# Swapping side chains on a minibinder for a DnaA C-terminal domain

The starting design is a helical minibinder of 84 residues, modelled against a DnaA C-terminal domain-containing protein from Robiginitalea biformata. Every structure here is computed, and each gain or loss in binding comes from a prediction model's assessment of the interface, not from an experiment.

Target: MEELLQVISDYSRIPMDELREKTRVQRIIYYQFIFCYLALDQKIASAPDISRKLGRFDHSFARRSRRKIKEWLSYDKNLARDIQAIESTYYYRDRALIVRDLIGQMTWQQLSEIIDYAKSMGLETKAF

Starting binder: GSEQDKAIVKAILVLVLGPNFGAEIEEMANRFMEVATEEDVKLLIEAAESAKSPKDRKHKVKQRLELAMEFAEGFDVDEIFDAN

Co-folded model of the target and the binder:
Amino acid sequence: MEELLQVISDYSRIPMDELREKTRVQRIIYYQFIFCYLALDQKIASAPDISRKLGRFDHSFARRSRRKIKEWLSYDKNLARDIQAIESTYYYRDRALIVRDLIGQMTWQQLSEIIDYAKSMGLETKAF
Amino acid sequence: GSEQDKAIVKAILVLVLGPNFGAEIEEMANRFMEVATEEDVKLLIEAAESAKSPKDRKHKVKQRLELAMEFAEGFDVDEIFDAN
Repeated sequence: MEELLQVISDYSRIPMDELREKTRVQRIIYYQFIFCYLALDQKIASAPDISRKLGRFDHSFARRSRRKIKEWLSYDKNLARDIQAIESTYYYRDRALIVRDLIGQMTWQQLSEIIDYAKSMGLETKAF
Repeated sequence: GSEQDKAIVKAILVLVLGPNFGAEIEEMANRFMEVATEEDVKLLIEAAESAKSPKDRKHKVKQRLELAMEFAEGFDVDEIFDAN
């Protein structure tokens, strides 16, 4: 949950502490709705936990937010662009963390094999 | 003033929903004015003015109402908009 919220904070330029609070500011609510939609779609947490993360004690907030985003996606191209950008960034950061953890567990032989595989995909190492 | 803002909101709703739903428009405008800030009114006007078609205007106006009225107790924007 924290990484997704951080990606949204970076994308929207809204501070994390403002995203975590109940607010009447439409621009902040818009990104809170996006957070709820992606967190439920990716099964990151329960709807009550997602709602509490955003300073809301109404357990239906996260599900209501997802319903609204699904409706708006049928016609709002700017929303679709925002969601795609946020989701792509989150997916990359999540995968990068997994790769870092796996690399920390590898033997020298496993590392060599991963390097060879990466080079076969066209990636290049930089000079040390 | 607030009376002028309500009149503007009602005019936008008539444009979007049509003139035959006066009671629903009056209720929507009243509930909106109960919770809306000056910024919410500005954003609603901008949504109506920036629209490129009647269908686009309905979508943008509905979205602004849903965002502004997230905290409106017992009111469902979808019921009024889906009925029309």

The binder leans on the target mainly through its fourth helix and the loop that follows. Its L67 nestles among the target's Q26, I29, Y30, F33 and W72, while its E70 reaches toward basic residues and its F71 lies across a target loop. Swaps always name binder residues, and the starting design serves as the initial running best.

## 1. L43R, A68Y, F71I, D78K

Binder L43 rests against the target's Q26, which A68 only grazes. F71 covers target K22, T23, R24 and R56, and D78 pairs with target R67.

The predicted loss is large, and no credible pose emerges. Adding positive charges beside so basic a surface may contribute.

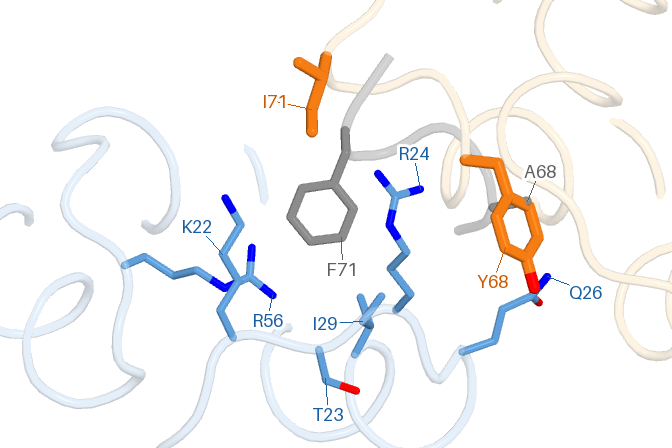
F71I and A68Y laid onto the earlier pose near target K22, R24 and Q26, with old side chains gray, new ones orange and target residues blue. Here and below, any dashes link polar atoms that lie close in one sampled model; the text counts only contacts that most of the models share.

## 2. K62S, L67R, F71Q

Binder K62 forms a salt bridge with target E71, L67 sits among the target's aromatic rings, and F71 covers the K22 loop.

Predicted affinity is far lower, with no reliable placement. A charged arginine in the greasy site at position 67 is a plausible culprit.

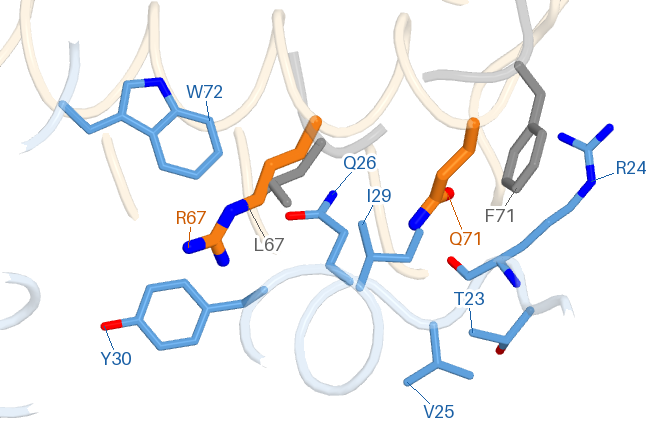
L67R and F71Q laid onto the earlier pose near target R24, Y30 and W72.

## 3. D40K, L43F, H59Y, E70D

Binder D40 and L43 meet target Q26, and H59 leans on target Y75. E70 lies against the target's F33 and F61 and pairs with its R64 and K68.

A large predicted loss follows, and the pose is uncertain. Aspartate may be too short to replace E70, though any of these swaps could be responsible.

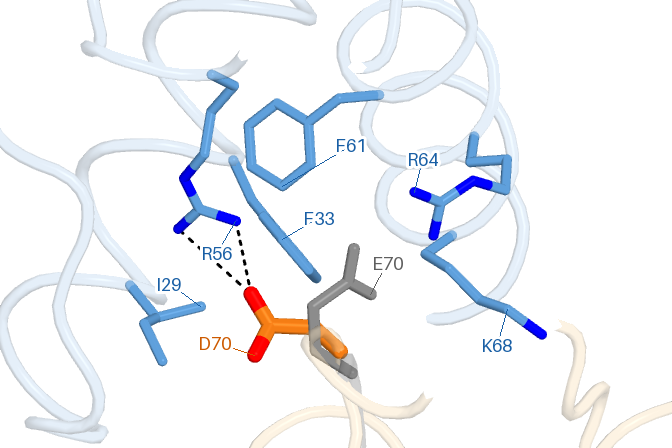
E70D near target F33, F61, R64 and K68.

## 4. F21L, Q63I, R64Q, E66D

Binder F21 has no lasting contact. Q63 touches target W72 and hydrogen-bonds to target D76, while the binder's R64 bonds to target Q26 and its E66 to W72.

This variant brings a predicted gain and becomes the running best. I63 spreads across target W72, Y75 and D76, and D66 keeps the W72 bond while pairing with target K68, which binder E70 releases. Q64 merely brushes Q26. Broader nonpolar contact and the new ion pair probably help.

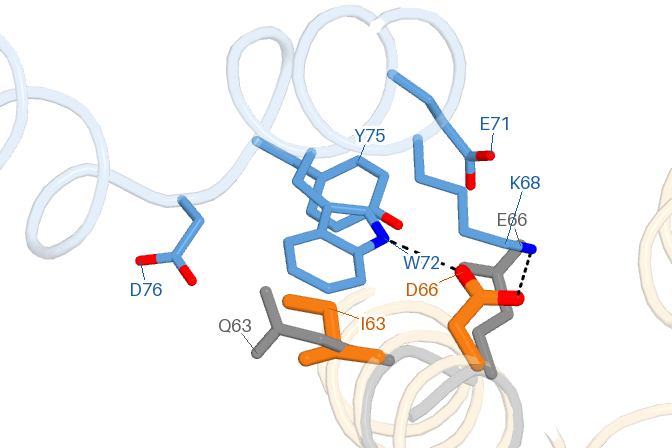
E66D and Q63I near target K68, W72, Y75 and D76.

## 5. D40T, Q64E

Both binder residues face target Q26, D40 through a hydrogen bond and Q64 only glancingly.

Predicted affinity drops sharply, and the model cannot place the binder confidently. The small Q26 patch may be sensitive to side-chain shape or charge.

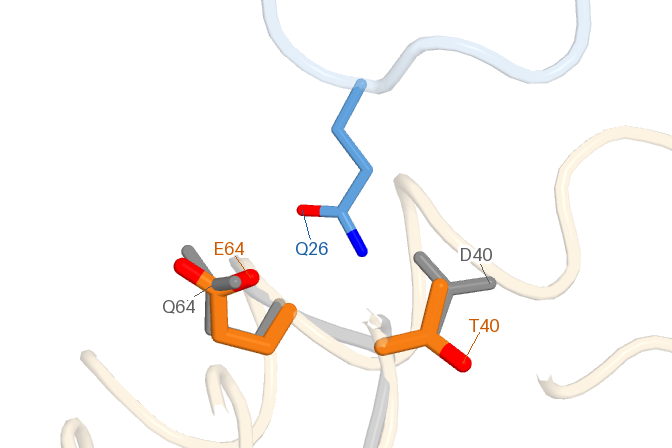
D40T and Q64E laid onto the earlier pose beside target Q26.

## 6. I63L, E70N

Binder I63 contacts target W72, Y75 and D76. E70, lying against target F33 and F61, now pairs with target R56 and R64.

The result is a large predicted loss without a dependable pose. Neutral asparagine cannot form salt bridges, which may matter more than the reshaping at 63.

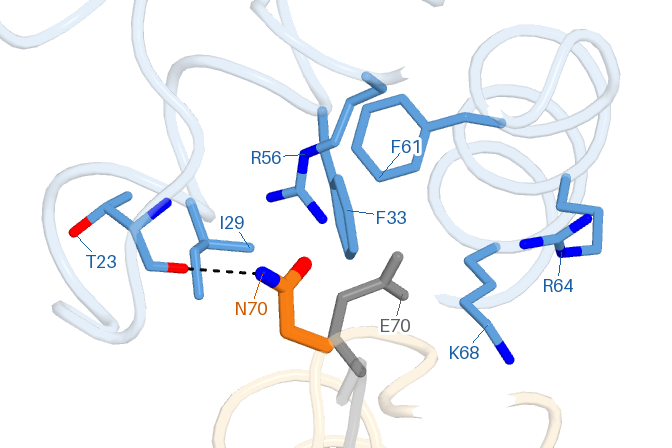
E70N near target F33, R56, F61 and R64.

## 7. N30D, K42R, F71N

Binder N30 and K42 make no consistent contact, while F71 lies over target K22, T23 and R24.

Predicted affinity is lower. The binder shifts, leaving N71 just grazing K22. Its D40 trades target Q26 for R24, and its I63 leaves target Y75. The shift may explain the loss, but which swap causes it is unclear.

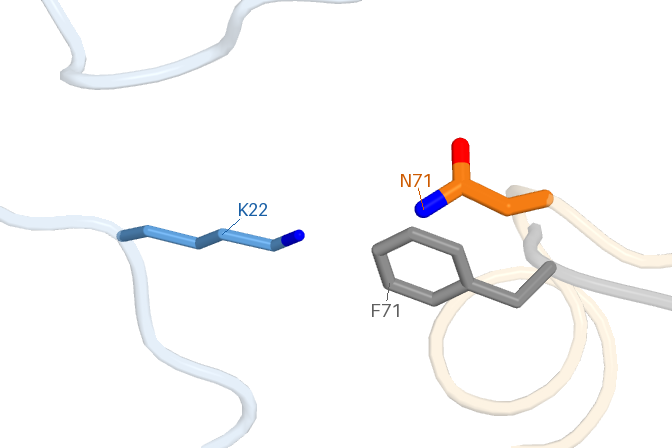
F71N near target K22, with the old binder laid onto the new pose.

## 8. D40S, I45T, E79D, D82N

Of these binder residues, only D40 regularly meets the target, hydrogen-bonding to Q26.

A predicted gain makes this the running best. S40 keeps the bond, and the binder's L43 and F71 regain contact with target Q26 and R56, respectively. A small serine may let the surfaces settle closer, though the other swaps could act indirectly.

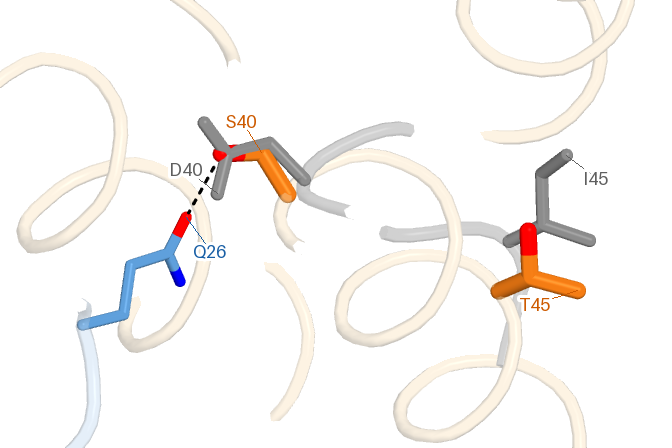
D40S and I45T, with target Q26.

## 9. K62L, F71W

Binder K62 pairs with target E71, and F71 spans the K22 loop and target R56.

Predicted affinity falls steeply, and no convincing pose remains. Leucine cannot keep the salt bridge, and tryptophan may crowd the loop.

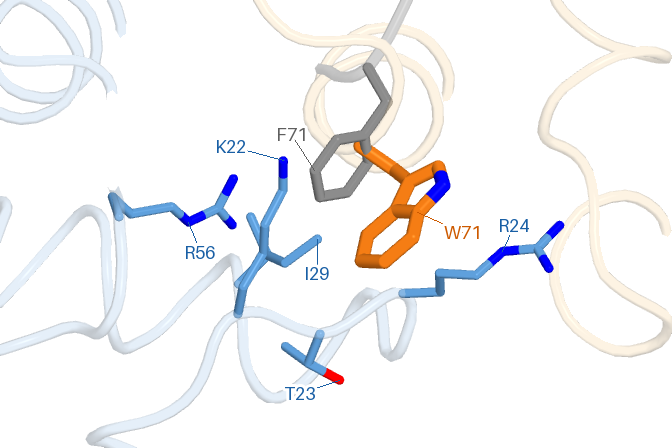
F71W near target K22, T23, R24 and R56.

## 10. D66Q, F71A

Binder D66 pairs with target K68 and bonds to target W72, while F71 covers the K22 loop.

This time the prediction is a large loss. Q66 hydrogen-bonds to K68 but gives up the salt bridge and the W72 bond, and A71 reaches only target R24. New ion pairs elsewhere apparently fail to compensate.

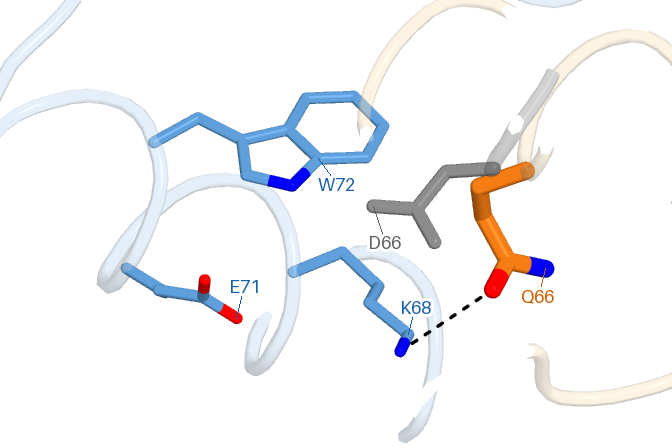
D66Q near target K68, E71 and W72.

## 11. L15N, I80V

Neither binder residue, in the first and fifth helices, stays in contact with the target.

Predicted affinity is higher, so both swaps join the running best. The new side chains make no lasting contact either, and the interface offers no explanation.

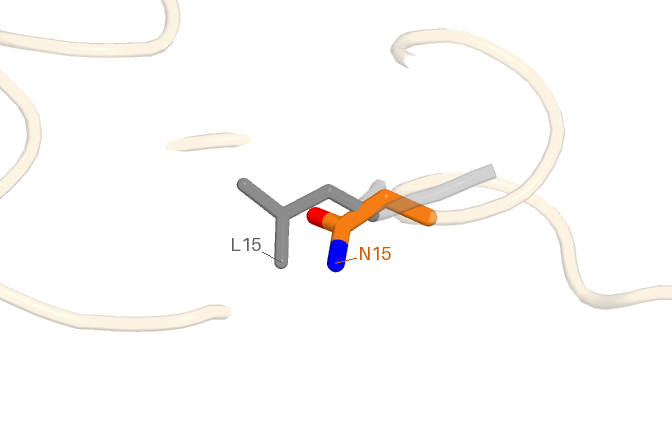
L15N, with no target residue close enough to draw.

## 12. L43I, H59A, K62Y

Binder L43 touches target Q26, H59 touches target Y75, and K62 pairs with target E71.

A large predicted loss comes with an unresolved pose. Shrinking H59 and neutralizing K62 may together loosen that end of the interface.

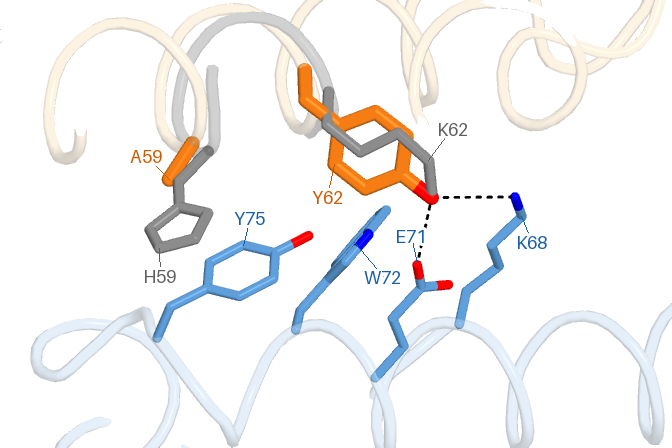
K62Y and H59A near target E71, W72 and Y75.

## 13. D66N, F71Q

Binder D66 engages target K68 and W72, and F71 lies along the K22 loop.

Predicted affinity declines. N66 hydrogen-bonds to K68 without the salt bridge or the W72 bond. Q71 finds the backbone of target T23, while binder E70 loses its pairing with target R64. Weaker charge pairing is a likely cause.

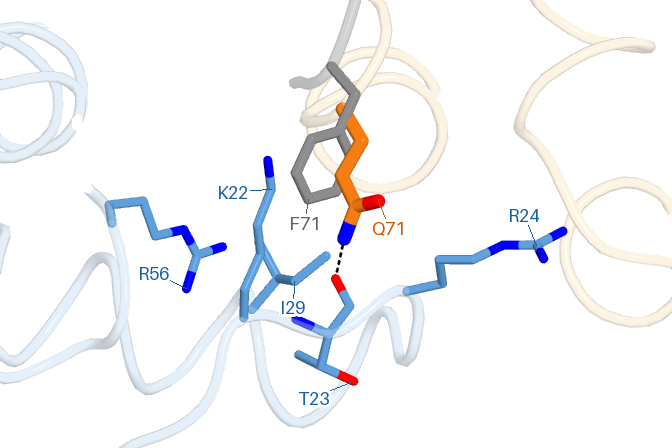
F71Q near target K22, T23 and R56.

## 14. K62R, Q64E, D78E

Binder K62 pairs with target E71, Q64 now bonds to target Q26, and D78 pairs with target K68.

The model predicts a large loss. R62 only skims target E71 and Y75, E64 keeps the Q26 bond, and E78 switches to target R67. The missing salt bridge at 62 may matter, although Q64E also featured in variant 5's predicted loss.

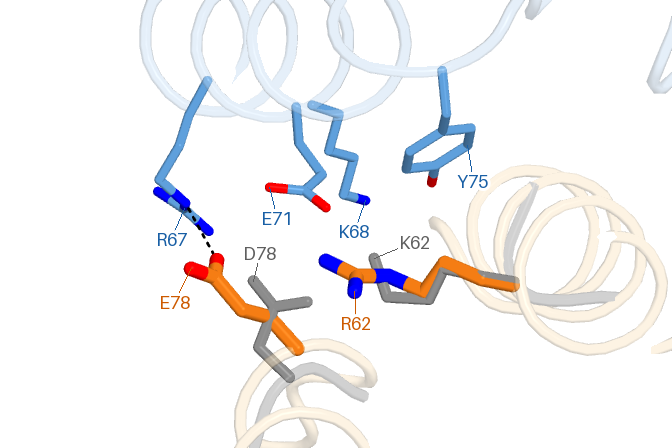
K62R and D78E near target R67, K68 and E71.

## 15. T45I, I63Q, D66E, V80I

These swaps restore starting residues. Binder T45 and V80 lack regular contacts, I63 covers target W72, Y75 and D76, and D66 pairs with target K68.

Predicted affinity is much lower. Q63 bonds to D76 again but leaves Y75, and E66 loses the K68 salt bridge. This supports the reading of variant 4, without separating the two positions.

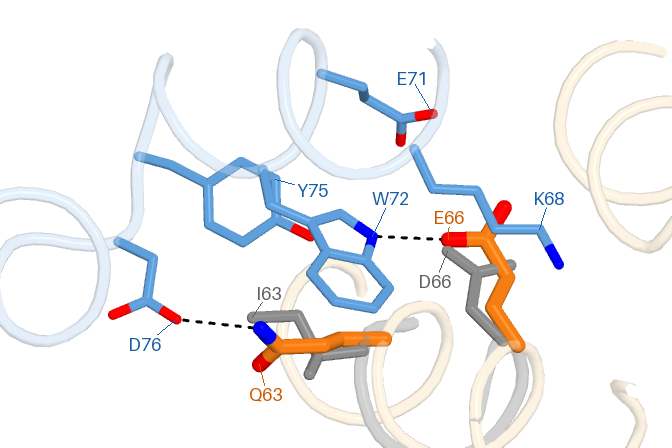
D66E and I63Q near target K68, W72, Y75 and D76.

## 16. V35I, L67D, E70D

The backbone of binder V35 bonds to target R24. L67 fills the aromatic site, and E70 pairs with target R56 and R64.

The predicted loss is severe, leaving no trustworthy pose. Burying aspartate among rings is probably costly, and shortening E70 may add to that.

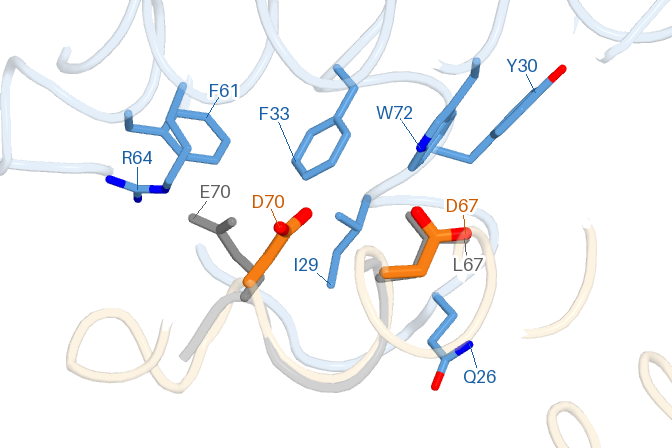
L67D and E70D laid onto the earlier pose near target Y30, F33, R64 and W72.

## 17. A68N, F71A

Binder A68 is just within reach of target Q26, and F71 covers the K22 loop and target R56.

The variant shows a predicted loss. N68 bonds to Q26, but binder L43 loses touch with it, and A71 meets only target R24. As in variant 10, alanine seems to leave the loop poorly engaged.

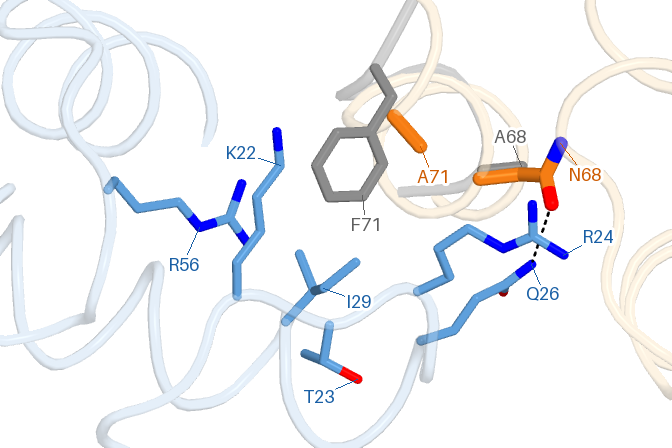
F71A and A68N near target R24, Q26 and R56.

## 18. H59D, K62Y, Q64M, L67K

The binder's H59, K62 and Q64 meet the target's Y75, E71 and Q26, respectively, and L67 occupies the aromatic site.

Predicted affinity plunges, and the placement is unreliable. Once again a charge replaces L67, a likely problem, though the other swaps also disturb contacts.

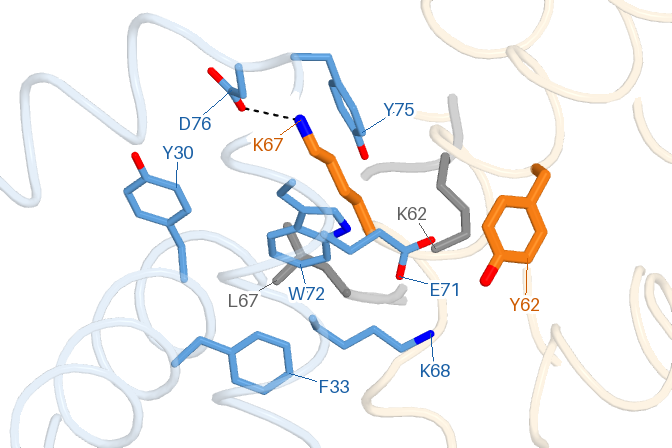
L67K and K62Y near target Y30, F33, E71 and W72.

## 19. G1M, A23P, F71N

Binder G1 and A23 have no persistent contacts, while F71 lies against target K22, T23, R24 and R56.

Predicted affinity is higher, making this the running best. N71 hydrogen-bonds to the T23 backbone and to R56, which no longer pairs with binder E70. Those bonds may stand in for the ring's contact. Yet F71N accompanied a predicted loss in variant 7, so its value seems to depend on the surrounding sequence.

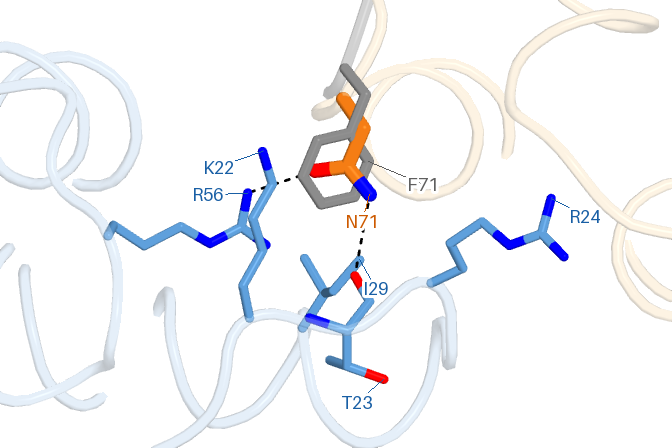
F71N near target T23, R24 and R56.

## What this target wants

The best design overall is variant 19, which also carries the swaps from variants 4, 8 and 11. Its predicted affinity is far higher than the starting design's, and its interface is modelled confidently.

Final binder: MSEQDKAIVKAILVNVLGPNLGPEIEEMANRFMEVATEESVKLLTEAAESAKSPKDRKHKVKIQLDLAMENAEGFDVDDVFNAN

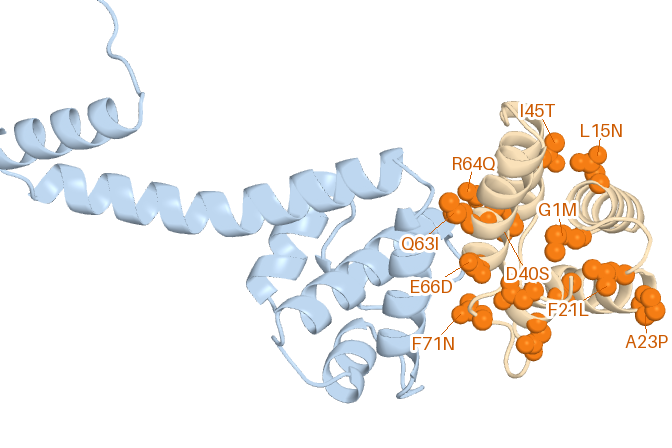
The final complex, with the target pale blue, the binder pale orange and side chains that differ from the start as orange spheres.

Because swaps always came in groups, preferences at single positions are inferences. The predictions favor a nonpolar center on the binder's fourth helix, with L67 among the target's Y30, F33 and W72, and I63 against its W72 and Y75.

Around that center, they favor charges of the right length. Binder E70 reaches target R64 and K68, the shorter D66 sits by target K68 and bonds to W72, and K62 pairs with target E71. At the edges, binder S40, L43 and Q64 meet target Q26, and H59 leans on target Y75. Position 71 can hold phenylalanine or, in the right setting, an asparagine that bonds to target T23 and R56.

The swaps to avoid, going by the predicted losses they accompany, are a charge at binder position 67, a shorter side chain at 70, any of the tested replacements for K62, glutamate at 64, a neutral amide at 66 and alanine at 71.